The binder covered a mixed surface on a YhbY-family RNA-binding protein from Amygdalobacter: an N-terminal helix bearing hydrophobic and basic side chains, and the loop that forms the C-terminal tail. All structures and binding outcomes here were computed, with no affinity measurement behind them.

Target sequence: MTSKQRAFLIKLSHTLQANCQIGKAGLVEGNLQQLDAMLDKTELVKANVLPTFDTDLRDLANEIAKDIKAEVVIVIGRKIVFYRHSKELAKKGKALVLPR

Starting minibinder, 94 residues: SSVREELKRIVREVLKNDPEARERALEILENMSEKRLEMMLEIYNKLKDLVKDDKELAEFVVIAAMNAVVQAEDETAEQIVAKIRKAIEAARNQ

The two are predicted to dock like this:
């Protein structure tokens, strides 16, 4: 991901509401499956880390991104934004257009 | 349609320095329904003056409006305008 693409995705993330929650059990397979499915559907997901989950959010974001083969766009407050290209959306002509 | 041609003109001008994004955007506009084209043009027209002096934000608005309209199911143009306006304000406060 180029720096221009990251800057674009950061701007775009401000249009998102957090629609995925990450709690203390957030690294179990069920939560990863939900995030994986959401990325296939939308390519860009804003997740909220529950206040009761006391962890280093940068390290958590990087661990999750590695597990689901996604990019961390930004960590801000208790929110993490992930991006992953979706071949399924691309086949439908609905994949996000990014600057180069 | 006249709306499609107007949006193509906007895309060619605003994305002139990004030929890959420009050509992909033109392809999407060719296949977009008239209802979605009208929605995209309404969104752009409501936001263009806000970003007219910032080339990068103008590019963002065109691409973000197109992406939002392609993916919209139940959103109105007004709802999309509000979300993109918020993103512009956030970008300027960084």
């Amino acid at each position: 991901m180029t720096s221009k693409q990251r800057a674009f995705l950061i701007k775009l993330s401000h249009t998102l509401q957090a629609n995925c929650q990450i709690g203390k059990a957030g690294l179990v397979e069920g939560n990863l499956q939900q995030l994986d499915a959401m990325l296939d559907k939308t390519e860009l997901v804003k997740a909220n880390v529950l206040p009761t989950f006391d962890t280093d959010l940068r390290d958590l974001a990087n661990e999750i991104a590695k597990d689901i083969k996604a990019e961390v766009v930004i960590v801000i407050g208790r929110k993490i934004v992930f991006y992953r290209h979706s071949k399924e959306l691309a086949k439908k002509g609905k994949a996000l257009v990014l600057p180069r | 349609s006249s709306v499609r041609e107007e949006l193509k003109r906007i895309v060619r001008e605003v994305l002139k320095n990004d030929p890959e994004a420009r050509e992909r955007a033109l392809e999407i506009l060719e296949n977009m329904s008239e209802k979605r084209l009208e929605m995209m043009l309404e969104i752009y027209n409501k936001l263009k003056d806000l970003v007219k002096d910032d080339k990068e934000l103008a590019e963002f608005v065109v691409i973000a409006a197109m992406n939002a309209v392609v993916q919209a199911e139940d959103e109105t143009a007004e709802q999309i305008v509000a979300k993109i306006r918020k993103a512009i304000e956030a970008a300027r406060n960084q």

Each candidate was made from the baseline, meaning the best design so far, and compared with it.

Candidate 1 was p.Glu59Tyr + p.Met66Trp, both in binder helix 4. Glu59 had formed a salt bridge with target Lys4, and Met66 had rested on target Val97. When the pair was introduced, the predicted complex was far weaker. Tyr59 met target Phe8 and Pro99, and Trp66 met target Lys94 and Ala95. The salt bridge disappeared, as did the hydrogen bond from binder Asn67 to the target Val97 backbone, suggesting that the bulky rings disturbed the fit.

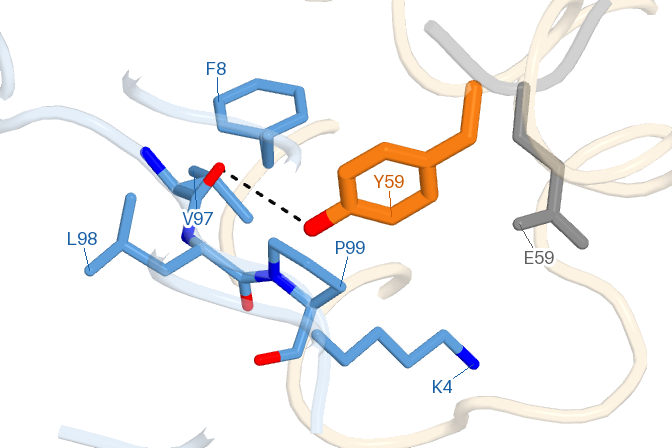
Mutation p.Glu59Tyr, with the old side chain gray, the new one orange, and target residues including Lys4, Phe8 and Pro99 blue. Dashes in these pictures mark polar contacts in a single prediction; some don't hold up in repeat predictions, and the text doesn't count them.

Candidate 2 was p.Ala64Asn + p.Lys83Leu. Ala64 in helix 4 had grazed target Phe8 and Leu12, while Lys83 in helix 5 had leaned on target Thr15. Against the baseline, the pair likely lost heavily on binding. No reliable bound arrangement emerged. A polar amide may have suited that hydrophobic patch poorly, although neither mutation was isolated.

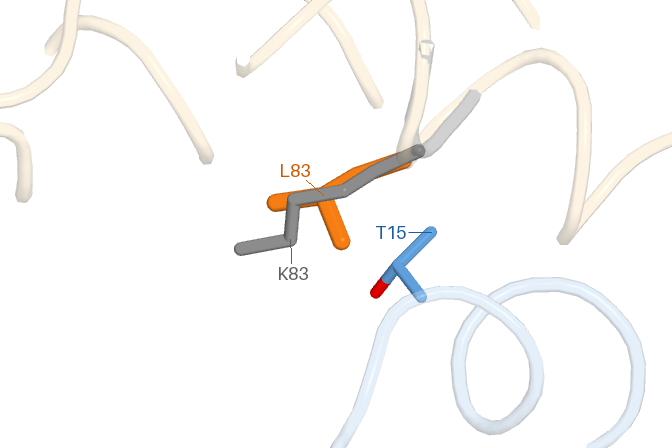
Mutation p.Lys83Leu beside target Thr15, with the variant superimposed on the baseline pose.

Candidate 3 logged p.Ala64Met alone, at the same light contact with target Phe8 and Leu12. Predicted affinity worsened sharply. Met64 packed against both residues, so the contacts did not explain the loss. Possibly the helices needed a small side chain here to sit close together.

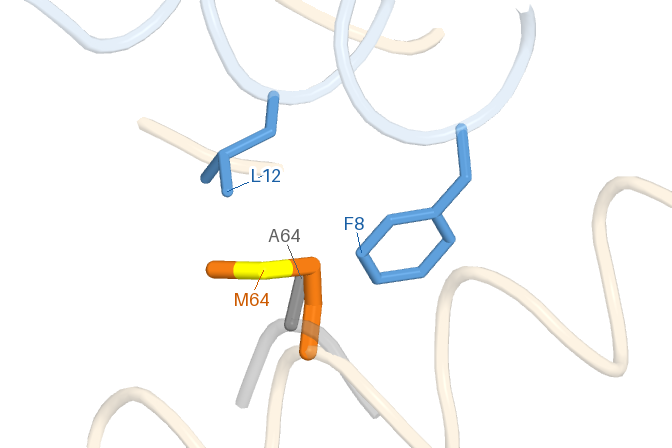
Mutation p.Ala64Met with target Phe8 and Leu12.

Candidate 4 was p.Glu20Gln + p.Phe60Leu. Glu20 in helix 2 had made a salt bridge to target Arg100, and Phe60 in helix 4 had nestled against target Phe8, Lys11 and Leu12. This variant was predicted to lose much of its affinity. It could not be placed confidently on the target. Loss of the broad aromatic face was a plausible cause, confounded by removal of the charge.

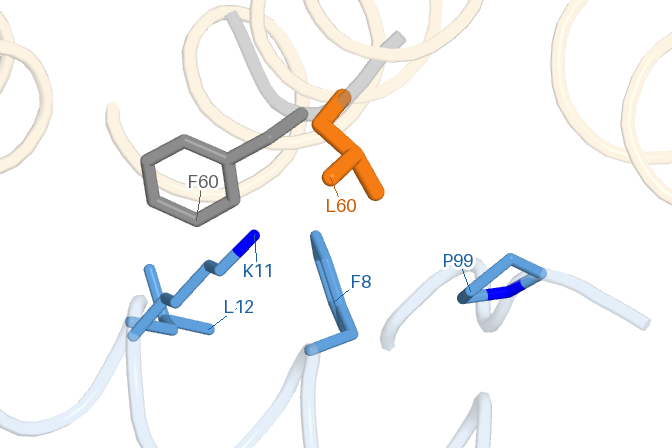
Mutation p.Phe60Leu with target Phe8, Lys11, Leu12 and Pro99.

Candidate 5 was p.Glu20Ala + p.Ile63Val. Glu20 had paired with target Arg100, and Ile63 in helix 4 had spanned target Phe8 and Val97. Bearing these substitutions, the binder was expected to bind less strongly. Both shorter residues still touched their partners, but the Arg100 salt bridge went, along with bonds from binder Glu59 and Gln94 to target Lys4 and His14. Looser packing or lost polar contacts could have been responsible.

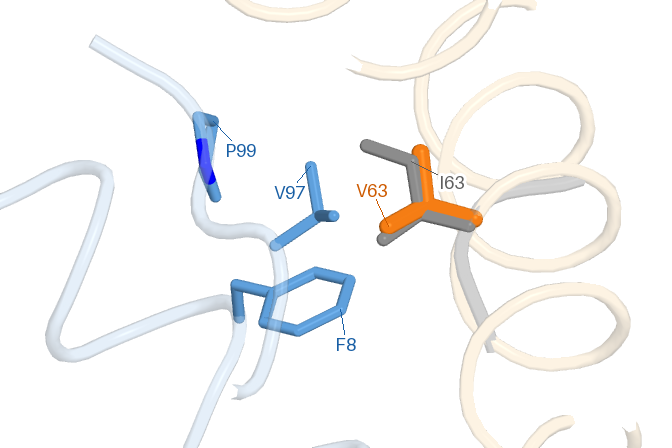
Mutation p.Ile63Val with target Phe8, Val97 and Pro99.

Candidate 6 was p.Phe60Ile + p.Gln94Leu. Phe60 had covered target Phe8, Lys11 and Leu12, and the binder's terminal Gln94 had hydrogen-bonded to target His14. With both introduced, the modelled complex was much weaker. Its geometry was too uncertain to assign contacts. Branched isoleucine may have been a poor substitute for a flat ring, and a leucine side chain could not hydrogen-bond.

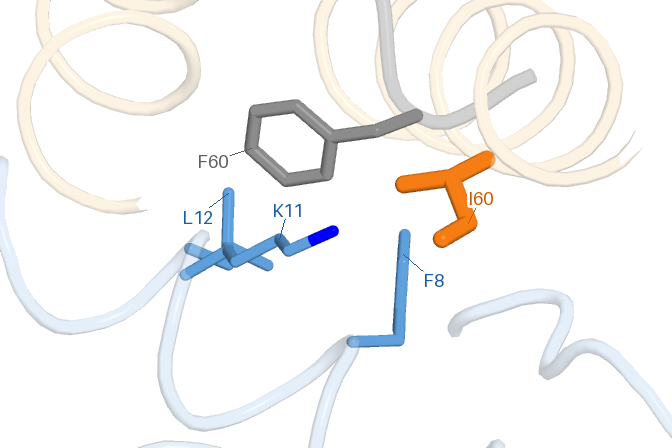
Mutation p.Phe60Ile with target Phe8, Lys11 and Leu12.

Candidate 7 was p.Gln71Leu + p.Lys83Glu. Gln71 in helix 4 had hydrogen-bonded to the target Lys94 backbone, and Lys83 had touched target Thr15. Against the baseline, this pair likely lost on binding by a wide margin. No dependable pose was found. Removing a hydrogen-bonding group at binder position 71, reversing the charge at 83, or both may have mattered.

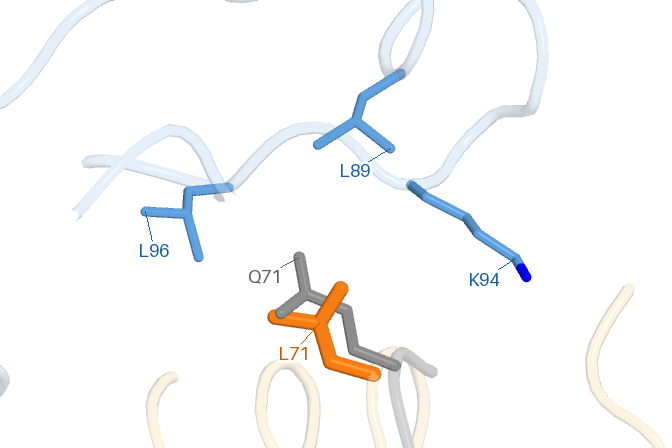
Mutation p.Gln71Leu with target Leu89, Lys94 and Leu96.

Candidate 8 logged p.Glu38Lys + p.Asn93Ser, in helices 3 and 5, where neither original residue had touched the target consistently. Predicted affinity improved, and both mutations entered the baseline. The replacements made no stable contact either, but binder Lys83 gained a backbone hydrogen bond with target Thr15 and contact with target Leu16, while binder Lys86 reached Thr15. The benefit seemed indirect, and its cause was unclear.

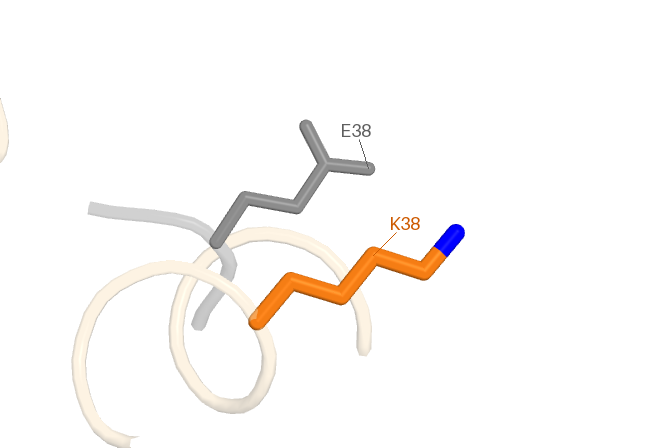
Mutation p.Glu38Lys, with no target residue near enough to draw.

Candidate 9 was p.Gln71Arg, replacing the glutamine bonded to the target Lys94 backbone. The variant gained predicted affinity and became the baseline. Arg71 kept that bond, added another to the target Thr42 backbone, packed against target Thr42 and Leu96, and formed a salt bridge with target Glu43. Its reach, positive charge and multiple hydrogen-bond donors probably suited this acidic, backbone-rich spot. The contacts gained in candidate 8 disappeared.

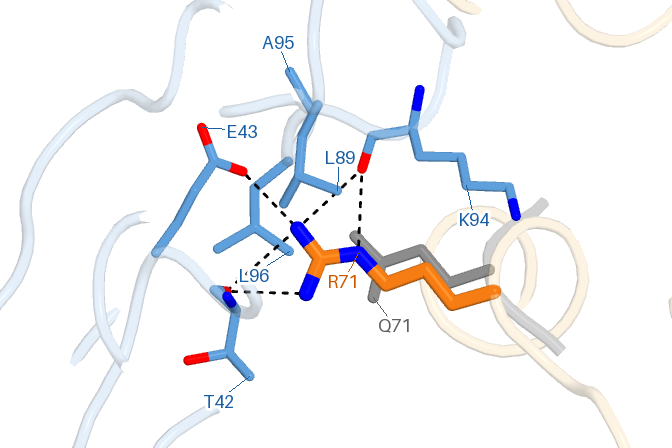
Mutation p.Gln71Arg with target residues including Thr42, Glu43, Lys94 and Leu96.

Candidate 10 was p.Phe60Trp + p.Lys83Leu. Phe60 had lain against target Phe8, Lys11 and Leu12, and Lys83 against target Thr15. Bearing both, the binder was predicted to bind less strongly. Those contacts all persisted, and Trp60 added a hydrogen bond to the target Phe8 backbone, leaving the decline unexplained. The larger ring or the lost lysine charge might have carried a cost.

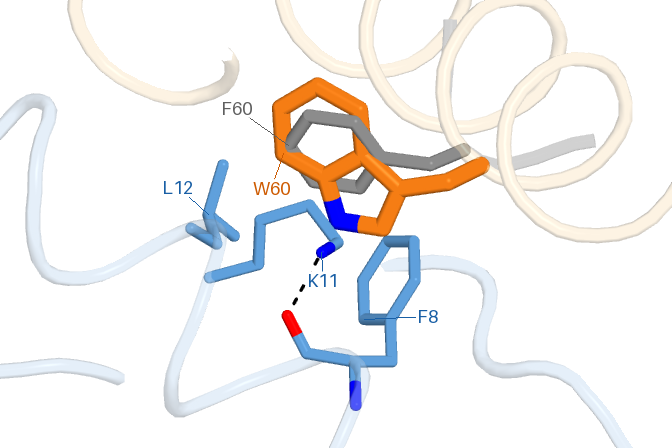
Mutation p.Phe60Trp with target Phe8, Lys11 and Leu12.

Candidate 11 was p.Asp18Trp + p.Ala87Asp. Asp18, in a binder loop, had touched target Pro99 and Arg100 and hydrogen-bonded to the latter's backbone. Ala87 in helix 5 had brushed target Lys11, His14 and Thr15. When these mutations were introduced, the computed complex was weaker. Trp18 reached target Lys4 but lost the backbone bond, while Asp87 hydrogen-bonded to target Thr15. The new contacts may not have repaid the lost bond or the cost of partly burying a carboxylate.

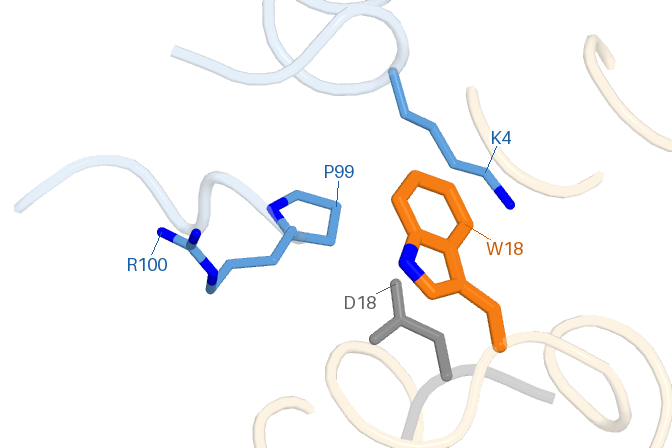
Mutation p.Asp18Trp with target Lys4, Pro99 and Arg100.

Candidate 12 was p.Phe60Lys + p.Arg71Tyr. Phe60 had occupied the patch around target Phe8, and Arg71 had engaged target Thr42, Glu43, Lys94 and Leu96. Against the baseline, the pair likely lost badly on binding. Its placement was unresolved. Lysine would presumably have been repelled by target Lys11, and tyrosine could not have preserved the salt bridge.

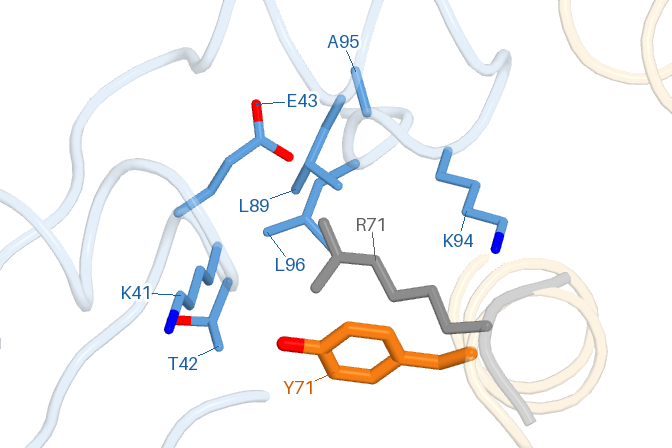
Mutation p.Arg71Tyr, overlaid on the baseline pose, with target residues including Thr42, Glu43 and Lys94.

Candidate 13 logged p.Ala25Ile + p.Ala90Ile. Ala25 in helix 2 had lacked a stable target contact, and Ala90 in helix 5 had touched target His14. Computed affinity improved, and both were carried forward. Ile25 reached target Val97, which binder Met66 no longer touched, and Ile90 stayed against His14. Larger hydrophobic side chains probably filled space at the interface edges, though their separate contributions were unknown.

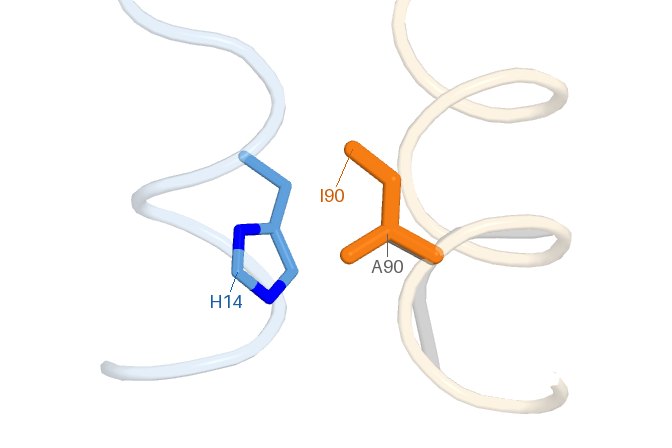
Mutation p.Ala90Ile beside target His14.

Candidate 14 was p.Ile84Gln, at a helix 5 residue that had only skimmed target Thr15. The variant roughly kept its predicted affinity and was not adopted. Gln84 made similarly faint contact, and binder Glu56 gained packing against target Lys11. The position seemed peripheral enough to tolerate a polar side chain.

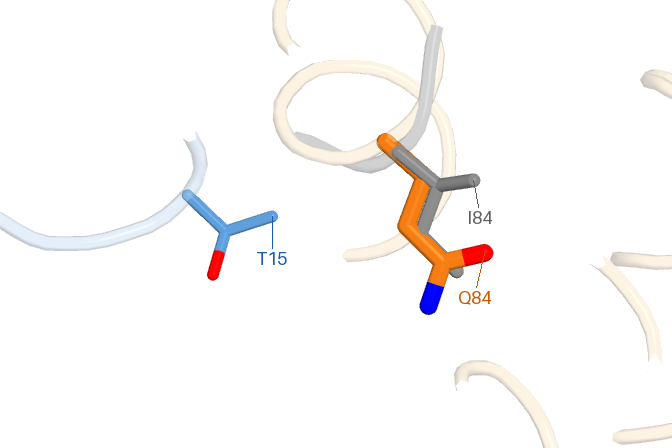
Mutation p.Ile84Gln beside target Thr15.

Candidate 15 was p.Glu20Gln + p.Lys83Gln. In this baseline Glu20 had touched target Arg100 without a salt bridge, and Lys83 had rested on target Thr15. Bearing these substitutions, the binder was expected to bind with about unchanged strength, so the baseline stood. Gln20 lost its contact, Gln83 stayed on Thr15, and binder Asn17 gained a backbone hydrogen bond with Arg100. Neither original charge appeared essential here.

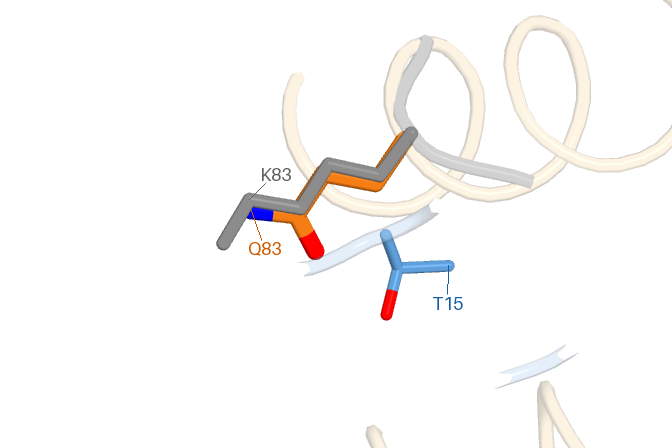
Mutation p.Lys83Gln beside target Thr15.

Candidate 16 was p.Phe60Asp + p.Glu73Met. Phe60 had contacted target Phe8, Lys11 and Leu12, while Glu73, in a binder loop, had grazed target Lys94. When the pair was introduced, the predicted complex was far weaker. Asp60 still touched Phe8 and formed a salt bridge with Lys11 but left Leu12, and Met73 had no lasting contact. Binder Glu56 and Leu57 both lost their hold on target Lys11. The new ion pair apparently displaced an existing one while sacrificing hydrophobic coverage.

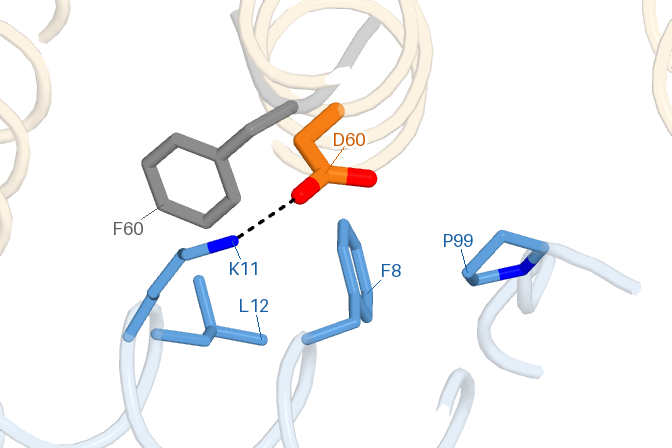
Mutation p.Phe60Asp with target Phe8, Lys11, Leu12 and Pro99.

Candidate 17 was p.Glu20Arg + p.Glu73Arg. Glu20 had lain against target Arg100, and Glu73 had scarcely reached target Lys94. Against the baseline, the pair likely tied on binding and was not retained. Neither arginine engaged the target consistently, suggesting that these edge positions could accommodate reversed charges by facing solvent.

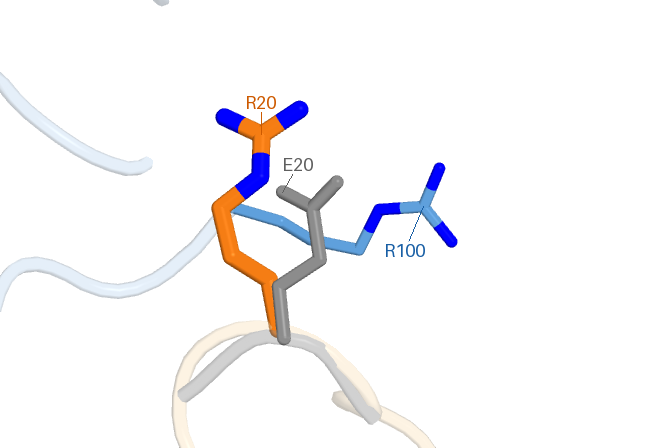
Mutation p.Glu20Arg beside target Arg100.

The best design overall was candidate 13, carrying p.Ala25Ile + p.Glu38Lys + p.Gln71Arg + p.Ala90Ile + p.Asn93Ser. It was predicted to bind far better than the starting design, with a confidently modelled interface.

Final sequence: SSVREELKRIVREVLKNDPEARERILEILENMSEKRLKMMLEIYNKLKDLVKDDKELAEFVVIAAMNAVVRAEDETAEQIVAKIRKAIEIARSQ

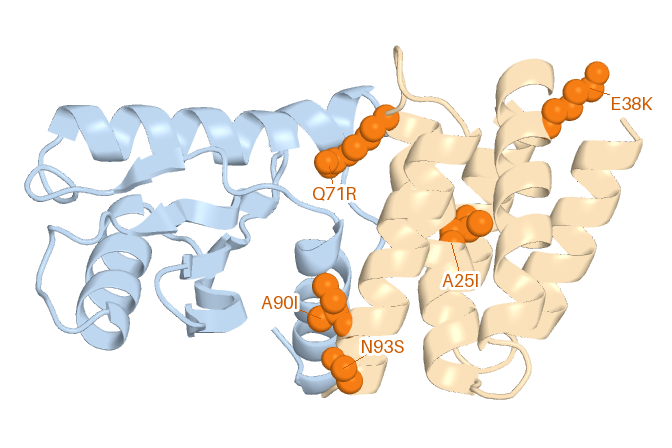
The whole final complex, with the target pale blue, the binder pale orange, and side chains that differ from the start as orange spheres.

The predictions favored a hydrophobic centre on binder helix 4: phenylalanine at 60 against target Phe8, Lys11 and Leu12, isoleucine at 63 between the target's helix and tail, and a small alanine at 64. Every replacement of Phe60 lowered predicted binding, although each came with a second mutation. The clearest single gain was arginine at binder position 71, which linked target Glu43 with the backbones of target Thr42 and Lys94.

Around that centre, the favored models held the target's tail through backbone hydrogen bonds from binder Asp18 and Asn67, and paired binder Glu56 with target Lys11. Isoleucines at binder positions 25 and 90, tested together, covered target Val97 and His14, while binder Lys38 and Ser93 jointly helped without stable contact. Binder positions 20, 73 and 84 tolerated polar replacements in the final background. The predictions argued against enlarging binder Ala64, putting charge at 60, or accepting bulky aromatics at the expense of backbone hydrogen bonds, even where the change brought new contacts.